# Tuning an antibody Fv against a DUF3805 protein

The starting design was an antibody Fv set against a helix and the neighboring strands of a DUF3805 domain-containing protein from a Gammaproteobacteria bacterium. All structures and binding outcomes here were computed, not measured.

Target: MKTFESNTWSINLPDDWDEEHDDEGVTLFNPHGSGALEISAVERDEVVDDGFLEFMAAEHLEAGAEPSEVEFGDFEGLEFGYGGDDDNYWREWYLRADNLMLYITYHCPLADEGGEDDEVDAILETLTLL

Starting design: VH: EVQLQQSGAELVKPGASVKLSCKASGYTGRPYAIHWVKQRPGQGLEWIGLIHTNNDDTYYNEKFKTRATLTVDKSSSTAYMQLSSLTSEDSAVYYCARRFLNPNLQIEIVWGTGTTVTVSS VL: QIVLTQSPALMAASPGEKVTITCSVSSSVSTAFLHWYQQKSETSPKPWIYGAEYLASGVPIRFSGSGSGTSYSLTISSLEAEDAATYYCQQGSGKLSTFGGGTKLEIK

Structure prediction before any mutation:
Amino acid sequence: MKTFESNTWSINLPDDWDEEHDDEGVTLFNPHGSGALEISAVERDEVVDDGFLEFMAAEHLEAGAEPSEVEFGDFEGLEFGYGGDDDNYWREWYLRADNLMLYITYHCPLADEGGEDDEVDAILETLTLL
Amino acid sequence: EVQLQQSGAELVKPGASVKLSCKASGYTGRPYAIHWVKQRPGQGLEWIGLIHTNNDDTYYNEKFKTRATLTVDKSSSTAYMQLSSLTSEDSAVYYCARRFLNPNLQIEIVWGTGTTVTVSS
Amino acid sequence: QIVLTQSPALMAASPGEKVTITCSVSSSVSTAFLHWYQQKSETSPKPWIYGAEYLASGVPIRFSGSGSGTSYSLTISSLEAEDAATYYCQQGSGKLSTFGGGTKLEIK
């Protein structure tokens, strides 16, 4: 396991996972795997409450999607899973800790659905607020 | 940039049907909902319904439920609304709209250009 | 069925005045699903305020939104001539959506 650190949060990765980052976030992936995990952060002036999570997830909630409530490391929030228009399998998370919200996506080809889910969950369990 | 391009104006007779299109372009990969909204001249906005693109689930305003049909063609990223049994009260501009979370984590709502439907005898 | 009642339906105000437009919702809704739109003659509605309080891109800071539950408002701190328009609130809780009847704002 190795650690990726941002200014406000960190996550542990298997040694065979790589990262690419820019000003807007980071993409985490196994070069021999099937999908990619993307993490972006919003830092607010106040604590992130349920209302803000719902506001950010509104596209899914307006369509009547029912999220799973989840906890991953120091973070908690909402998870959605679906097959996309682009023949990808998608998982999305809207997670909070204090004044920070993480927007996280995972996608892979639909034919590979579920193949990396356990590993992705294990990675997300290491999320830490700094 | 996400854009919604709607089909051109329609002139139709009472009792006919019309099928309007709304083509999405720009960032698309995630499922989304397309909303349809009616506005008669000089009047307010009236929500017709929505369709979710990943599973074609549809939800309708009760007022339109028996006459409106929402569909989507995923291969062309085009949503459709068919409205049947037209009367003069259906003369209006019809908009499609989409909400999405942009790459800067800001909510956006994009409206289409609108399609004018005129029902005349 | 959630009904949105906007008040006033029509108003006029002078440049520089503070303007408040209200949206009363028949059942409590989450702020996340309450939005405001500005519409000028012969154009499509423009998003103005999302989630009761978050200004859309390009909206002047003289605009603000507030409210919770069944009562929401849009406020213009100092009216400018370009603010003449019709303003609509919308709620989108769950699988259904509704609009308010609109408030037409004119410049004296």

Binder residues carry H: for the heavy chain or L: for the light chain, and unprefixed residues belong to the target. Numbering runs sequentially along each chain, not by an antibody scheme.

In CDR-H1, H:Arg30 formed salt bridges with Glu59 on the helix and Glu92 on a strand. In CDR-H3, H:Arg98 and H:Arg99 paired with Glu59 and Glu62, while H:Leu101, H:Leu105 and H:Ile107 covered a nonpolar patch that included Val42, Phe55 and Met56. The light chain lay along the helix, with L:Ala32, L:Tyr50 and L:Tyr54 gathered around Phe55.

Each mutant was made from the best design so far, called the parent, and compared with it.

## 1. H:p.Arg30Ile

Replacing this CDR-H1 arginine with isoleucine was computed to be strongly unfavorable. Besides its salt bridges, H:Arg30 had hydrogen-bonded to His60 and Tyr103. A short hydrocarbon side chain can supply neither kind of contact, which may explain why the mutant could not be placed reliably on the target.

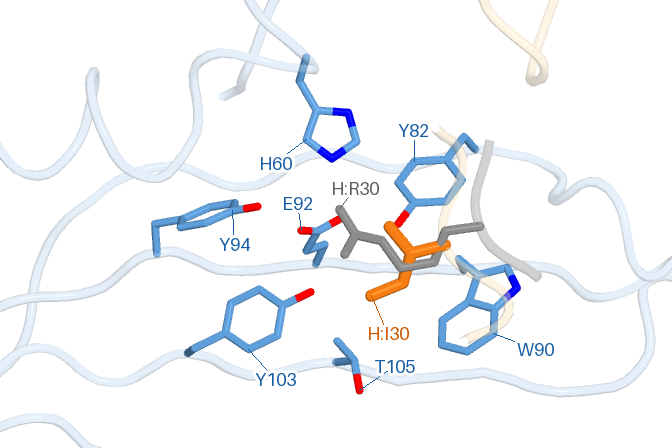
H:p.Arg30Ile near His60, Glu92 and Tyr103, with the old side chain gray, the new one orange and target residues blue. Throughout, dashed lines are the polar contacts of just the one model drawn; the discussion ignores those that don't recur across predictions.

## 2. H:p.His52Arg

Arginine at this CDR-H2 position was computed to be strongly favorable, and the mutant became the parent. The histidine had rested against Ala63, whereas the arginine hydrogen-bonded to His60. H:Leu50 took up contact with Ala63, and H:Asn54 gained hydrogen bonds to Asp85 and the Gly83 backbone. A longer, positive side chain plausibly suited this acidic target, though the neighbors' new contacts may also have contributed.

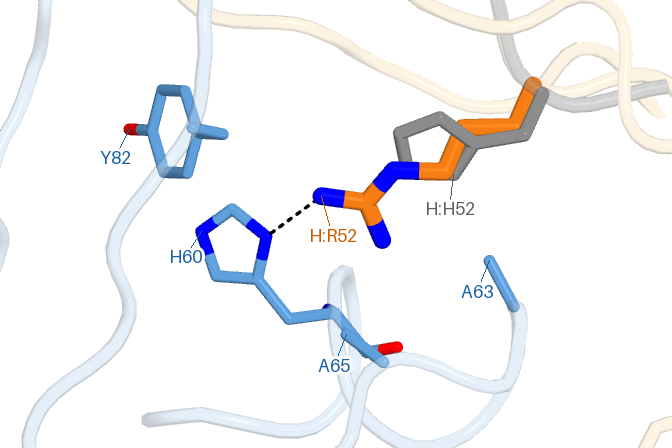
H:p.His52Arg beside His60, Ala63 and Tyr82.

## 3. H:p.Arg30Ile

Repeated on the new parent, the isoleucine mutation was computed to be unfavorable. H:Ile30 still leaned on Tyr82 and Trp90, as the arginine did in this parent, but the salt bridges to Glu59 and Glu92 disappeared, along with hydrogen bonds to His60, Tyr82 and Tyr103. Nonpolar contact alone apparently could not replace the charged tip.

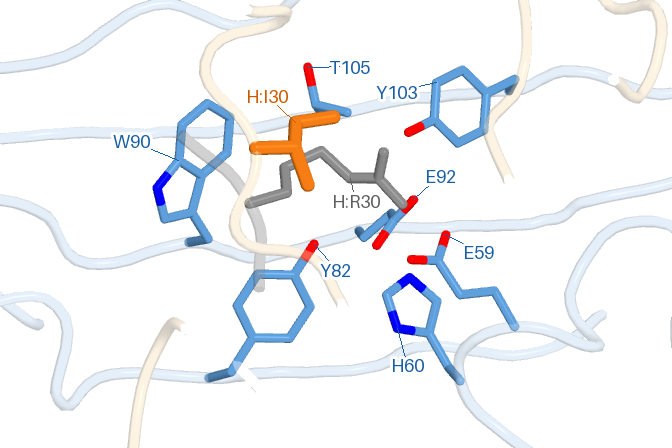
H:p.Arg30Ile among Glu59, Tyr82, Trp90 and Glu92.

## 4. H:p.Tyr27Phe

Removing the hydroxyl from this CDR-H1 tyrosine was computed to be unfavorable. The tyrosine had only grazed Trp90, and phenylalanine made no lasting target contact. Farther away, H:Arg52 and H:Asn54 lost their hydrogen bonds to the target, suggesting an indirect effect on how the loops sat.

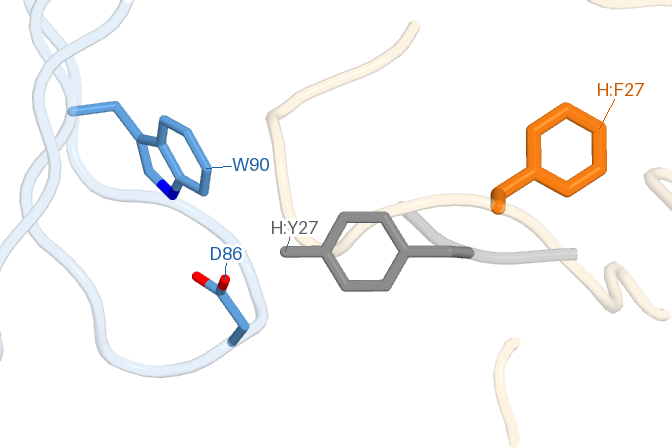
H:p.Tyr27Phe near Asp86 and Trp90.

## 5. H:p.Gly29Arg/H:p.Arg30Ile

This pair, which moved the CDR-H1 arginine one position earlier, was computed to be unfavorable. H:Arg29 hydrogen-bonded to Tyr82 and lay against Trp90, replacing the glycine's backbone bond to Asp85, while H:Ile30 sat by Gly84 and Asp85. Neither recovered the salt bridges to Glu59 and Glu92, and CDR-H2 lost hydrogen bonds too. Keeping the loop's net charge did not seem to be enough.

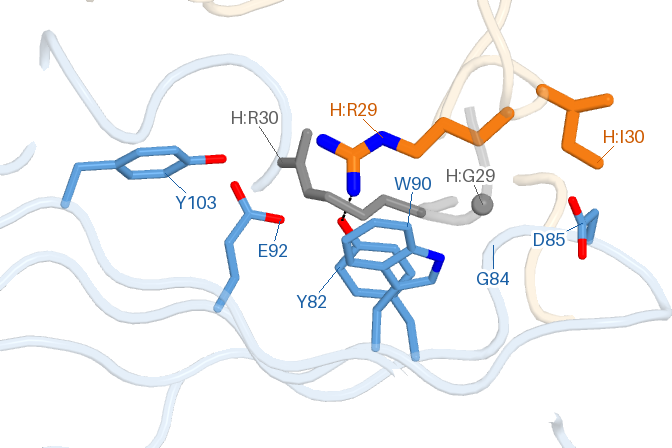
H:p.Gly29Arg/H:p.Arg30Ile near Tyr82, Asp85 and Trp90, with the old binder laid onto the new pose.

## 6. H:p.Arg30Ala/H:p.Pro31Asn/H:p.Arg99Pro

Together, these CDR-H1 and CDR-H3 mutations were computed to be strongly unfavorable. In the parent, H:Arg30 had bridged Glu59 and Glu92, H:Pro31 had touched Tyr82, and H:Arg99 had paired with Glu62. The mutant had no dependable pose to inspect. Lost positive charge and the backbone effects of moving prolines were plausible causes, but could not be separated.

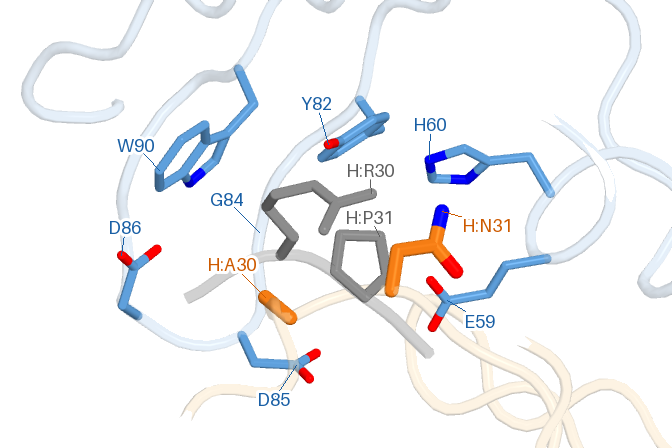
H:p.Arg30Ala/H:p.Pro31Asn near Glu59, His60 and Tyr82, with the mutant laid onto the parent's pose.

## 7. H:p.Tyr32Ile/L:p.Gly92Ser

Changing CDR-H1 and CDR-L3 in this way was computed to be unfavorable. H:Ile32 skimmed Glu59 and Asp85 much as the tyrosine had, while L:Ser92 turned a marginal contact with Glu62 into a closer one with a hydrogen bond. These contacts did not explain the decline.

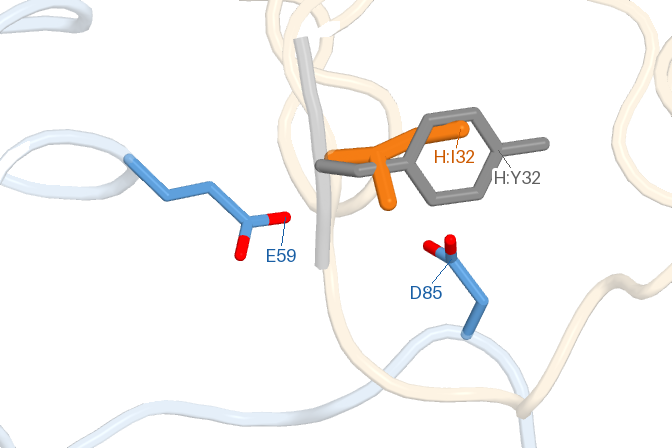
H:p.Tyr32Ile beside Glu59 and Asp85.

## 8. H:p.Gly29Arg/L:p.Phe33Tyr

This combination was computed to be about neutral, so the parent stayed. With H:Arg30 still present, H:Arg29 traded the glycine's backbone bond to Asp85 for a salt bridge with Glu92, hydrogen bonds to Tyr82 and Tyr103, and contact with Trp90. In CDR-L1, however, L:Tyr33 only brushed the helix, where phenylalanine had pressed against Ala58, Leu61 and Glu62. H:Arg52 also lost its bond to His60. Gains and losses may have canceled.

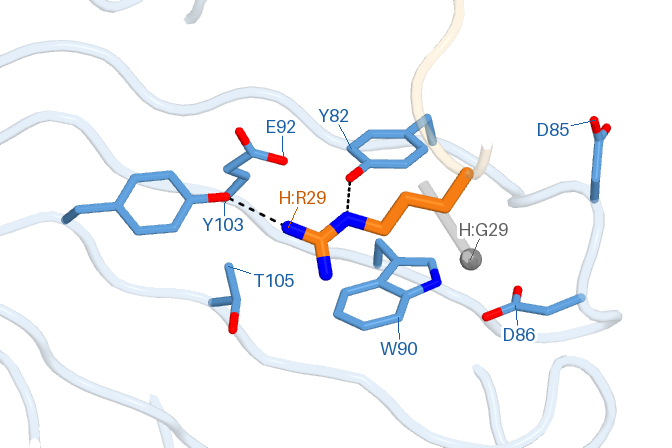
H:p.Gly29Arg among Tyr82, Trp90, Glu92 and Tyr103.

## 9. H:p.Thr53Asn

Exchanging one polar CDR-H2 residue for another was computed to be unfavorable. Asparagine hydrogen-bonded to Asp85, as threonine had, but the backbones of H:Gly29 and H:Asn54 lost their bonds to that residue. The longer side chain may have disturbed the fit around this target loop, despite new contacts with Ala63 and Gly84 nearby.

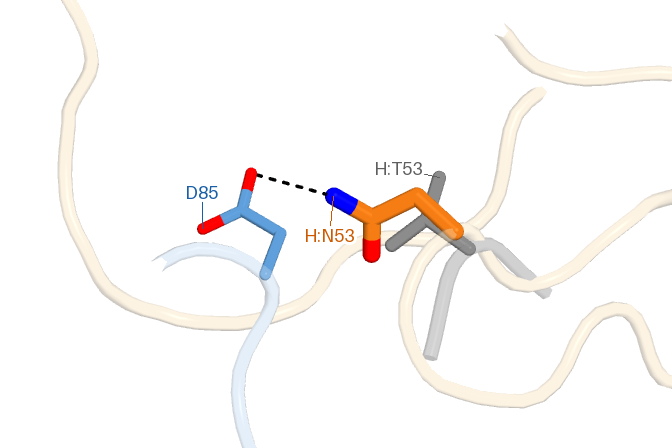
H:p.Thr53Asn next to Asp85.

## 10. H:p.Phe100Leu/L:p.Gly92Ser

The mutant with these CDR-H3 and CDR-L3 changes was computed to be unfavorable. H:Leu100, like the phenylalanine, hardly reached Glu59, and L:Ser92 again bonded to Glu62. The contacts offered no clear cause. Both mutants containing L:Ser92 fared worse, so the loop may have needed glycine's flexibility, but that mutation was never tested alone.

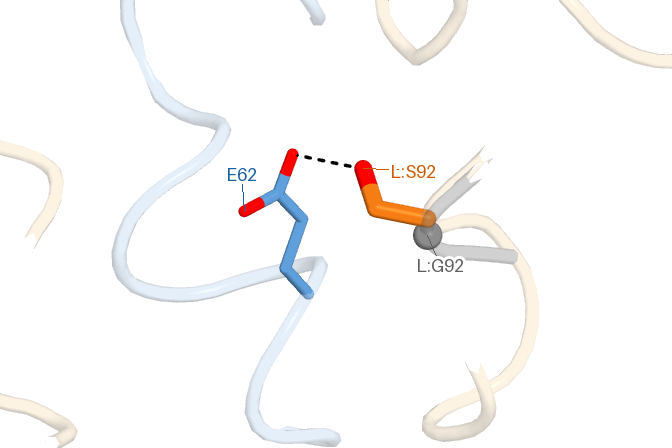
L:p.Gly92Ser next to Glu62.

## 11. H:p.Thr53Pro/L:p.Ala32Ser/L:p.Phe33Tyr

This triple mutation was computed to be strongly unfavorable, and no reliable complex emerged. Proline lacks the hydroxyl that threonine could offer Asp85, and it constrains the backbone. The CDR-L1 changes added hydroxyls where nonpolar side chains had met the helix around Phe55 and Leu61. Any of these could have contributed.

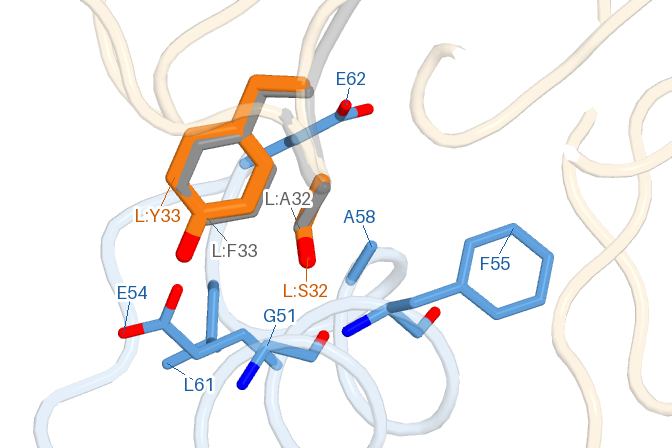
L:p.Ala32Ser/L:p.Phe33Tyr near Glu54, Phe55, Ala58 and Leu61, with the mutant laid onto the parent's pose.

## 12. H:p.Arg99Leu/L:p.Phe33Tyr/L:p.Lys95Gln

These mutations were jointly computed to be favorable, and all three were carried forward. In CDR-H3, H:Leu99 gave up the arginine's salt bridge to Glu62 and its bond to the Phe55 backbone, lying instead along Ala58, Glu59 and Glu62. Leucine can fit against alanine and the hydrocarbon stems of glutamates, which may have suited this stretch of helix. L:Tyr33 kept only a faint touch on Leu61, and L:Gln95 in CDR-L3 lost the lysine's contact with Gly64.

The pose also shifted. H:Arg30 settled against Glu59 and His60, H:Ala33 met Glu62, and H:Arg52 let go of His60. No single mutation could be credited.

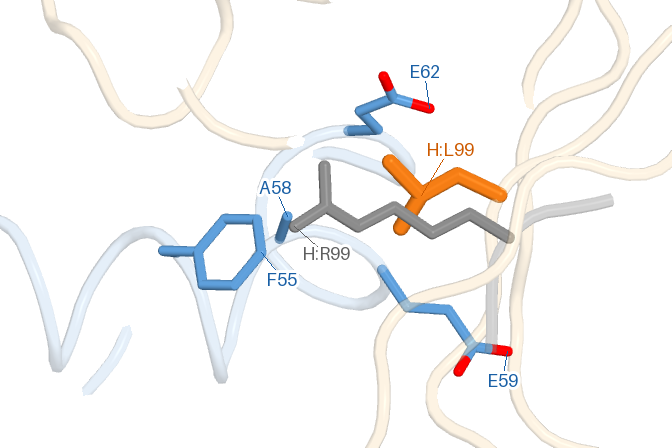
H:p.Arg99Leu alongside Phe55, Ala58, Glu59 and Glu62.

## 13. H:p.Gly29Arg/L:p.Gln95Lys

Adding the CDR-H1 arginine while restoring the CDR-L3 lysine was computed to be favorable, making this mutant the parent. The glycine had only skimmed Tyr82, Gly84 and Asp85. H:Arg29 formed a salt bridge with Glu92, hydrogen-bonded to Tyr82 and Tyr103, and lay against Tyr82 and Trp90. An acid surrounded by aromatic rings is a natural setting for arginine's flat, charged tip.

Neither L:Gln95 nor L:Lys95 held a steady target contact. The arginine therefore seemed the likelier contributor, although the lysine's charge could have helped from a distance.

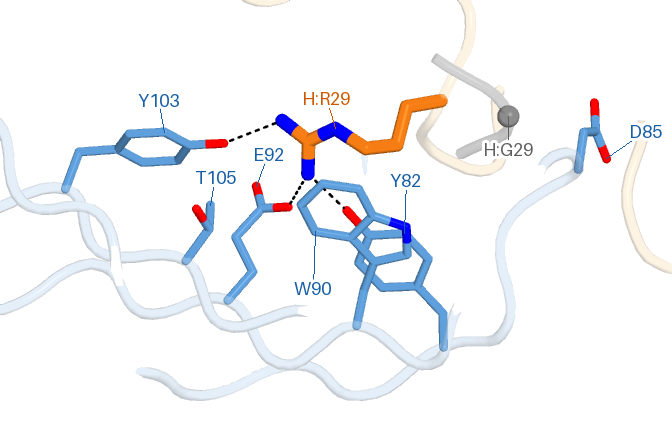
H:p.Gly29Arg with Tyr82, Trp90, Glu92 and Tyr103.

## 14. L:p.Leu34Phe

A larger side chain at this CDR-L1 position was computed to be essentially neutral and was not kept. Neither leucine nor phenylalanine engaged the target consistently, in keeping with the lack of effect.

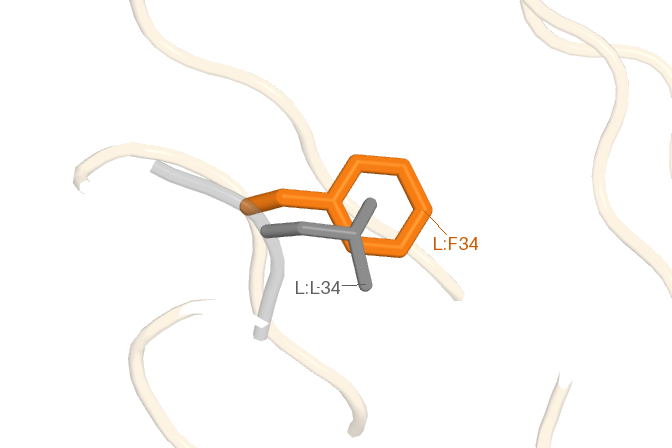
L:p.Leu34Phe, with no target residue close enough to be drawn.

## 15. H:p.Leu105Asn

Putting asparagine at this CDR-H3 position was computed to be strongly unfavorable. Leucine had covered Val42 and Tyr103 on the target's strands. Asparagine retained only Val42, and L:Tyr33 lost the contact with Glu54 that it made in the parent. Leucine and asparagine are similar in size, so the cost probably came from placing a polar amide on a nonpolar surface without a hydrogen-bond partner.

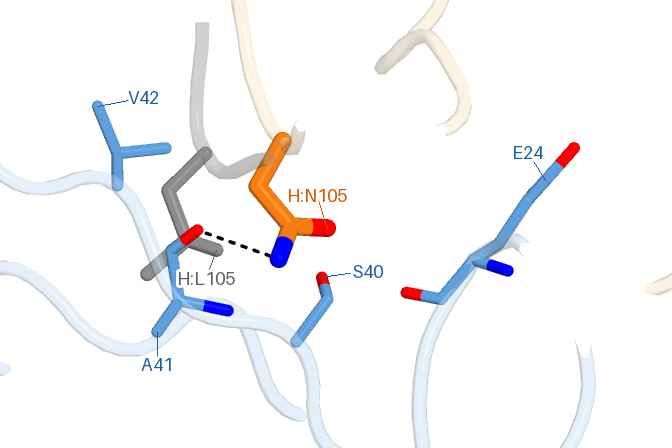
H:p.Leu105Asn near Ser40, Ala41 and Val42, with the old binder laid onto the new pose.

## 16. H:p.Asn54Gly/H:p.Ile107Pro/L:p.Ala32Ser

This set, spanning CDR-H2, CDR-H3 and CDR-L1, was computed to be unfavorable. H:Gly54 lost a glancing contact with Ala63, while H:Pro107 stayed on Phe55 and Met56 as isoleucine had. L:Ser32 gained a hydrogen bond to Glu54 but left Phe55, and L:Tyr33 slipped off Glu54. Poorer coverage of the helix or altered loop flexibility might have been responsible.

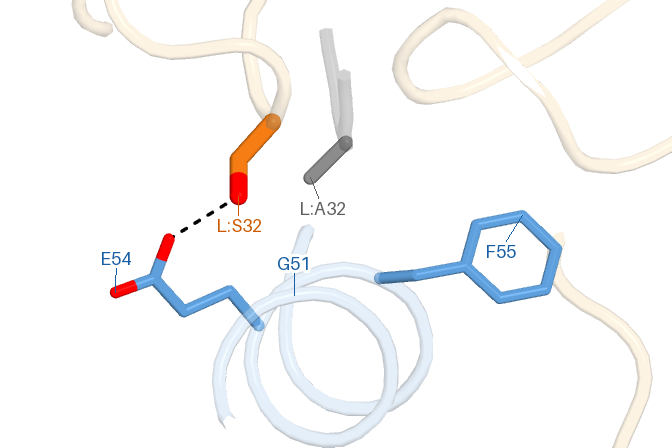
L:p.Ala32Ser beside Gly51, Glu54 and Phe55.

## The resulting design

Mutant 13 was the best overall, computed to be strongly favorable relative to the start, with a confidently predicted interface. It carried H:p.Gly29Arg/H:p.His52Arg/H:p.Arg99Leu/L:p.Phe33Tyr.

Final design: VH: EVQLQQSGAELVKPGASVKLSCKASGYTRRPYAIHWVKQRPGQGLEWIGLIRTNNDDTYYNEKFKTRATLTVDKSSSTAYMQLSSLTSEDSAVYYCARLFLNPNLQIEIVWGTGTTVTVSS VL: QIVLTQSPALMAASPGEKVTITCSVSSSVSTAYLHWYQQKSETSPKPWIYGAEYLASGVPIRFSGSGSGTSYSLTISSLEAEDAATYYCQQGSGKLSTFGGGTKLEIK

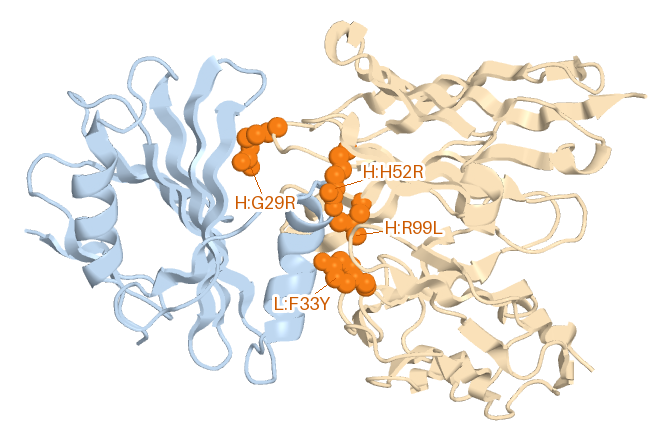
The whole final complex, with the target pale blue, the binder pale orange and side chains that differ from the start as orange spheres.

## What this target wanted from a binder

The predictions favored well-placed arginines. H:Arg30 linked Glu59 to Glu92, and every mutant lacking it fared worse. H:Arg29 fitted among Glu92 and the nearby aromatics as its companion, but did not substitute for it. H:Arg52 was the only gain isolated by a single mutation, and it ended up at the helix's end, against Ala63, Gly64 and the Glu62 backbone. Not every salt bridge seemed essential, since the best design had H:Leu99 along the helix.

The predictions also favored nonpolar cover beside those charges, most clearly H:Leu105 on Val42 and Tyr103. H:Ile107, L:Ala32, L:Tyr50 and L:Tyr54 surrounded Phe55 in the best design, though these tyrosines, like H:Arg98 and H:Leu101 at Glu59, were never varied.

The changes to avoid, by these predictions, were removing H:Arg30, putting a polar amide in place of H:Leu105, and even mild substitutions at H:Tyr27 or H:Thr53. New loop prolines and the serines L:Ser32 and L:Ser92 appeared only in unfavorable combinations, even when the serine added a hydrogen bond to the target.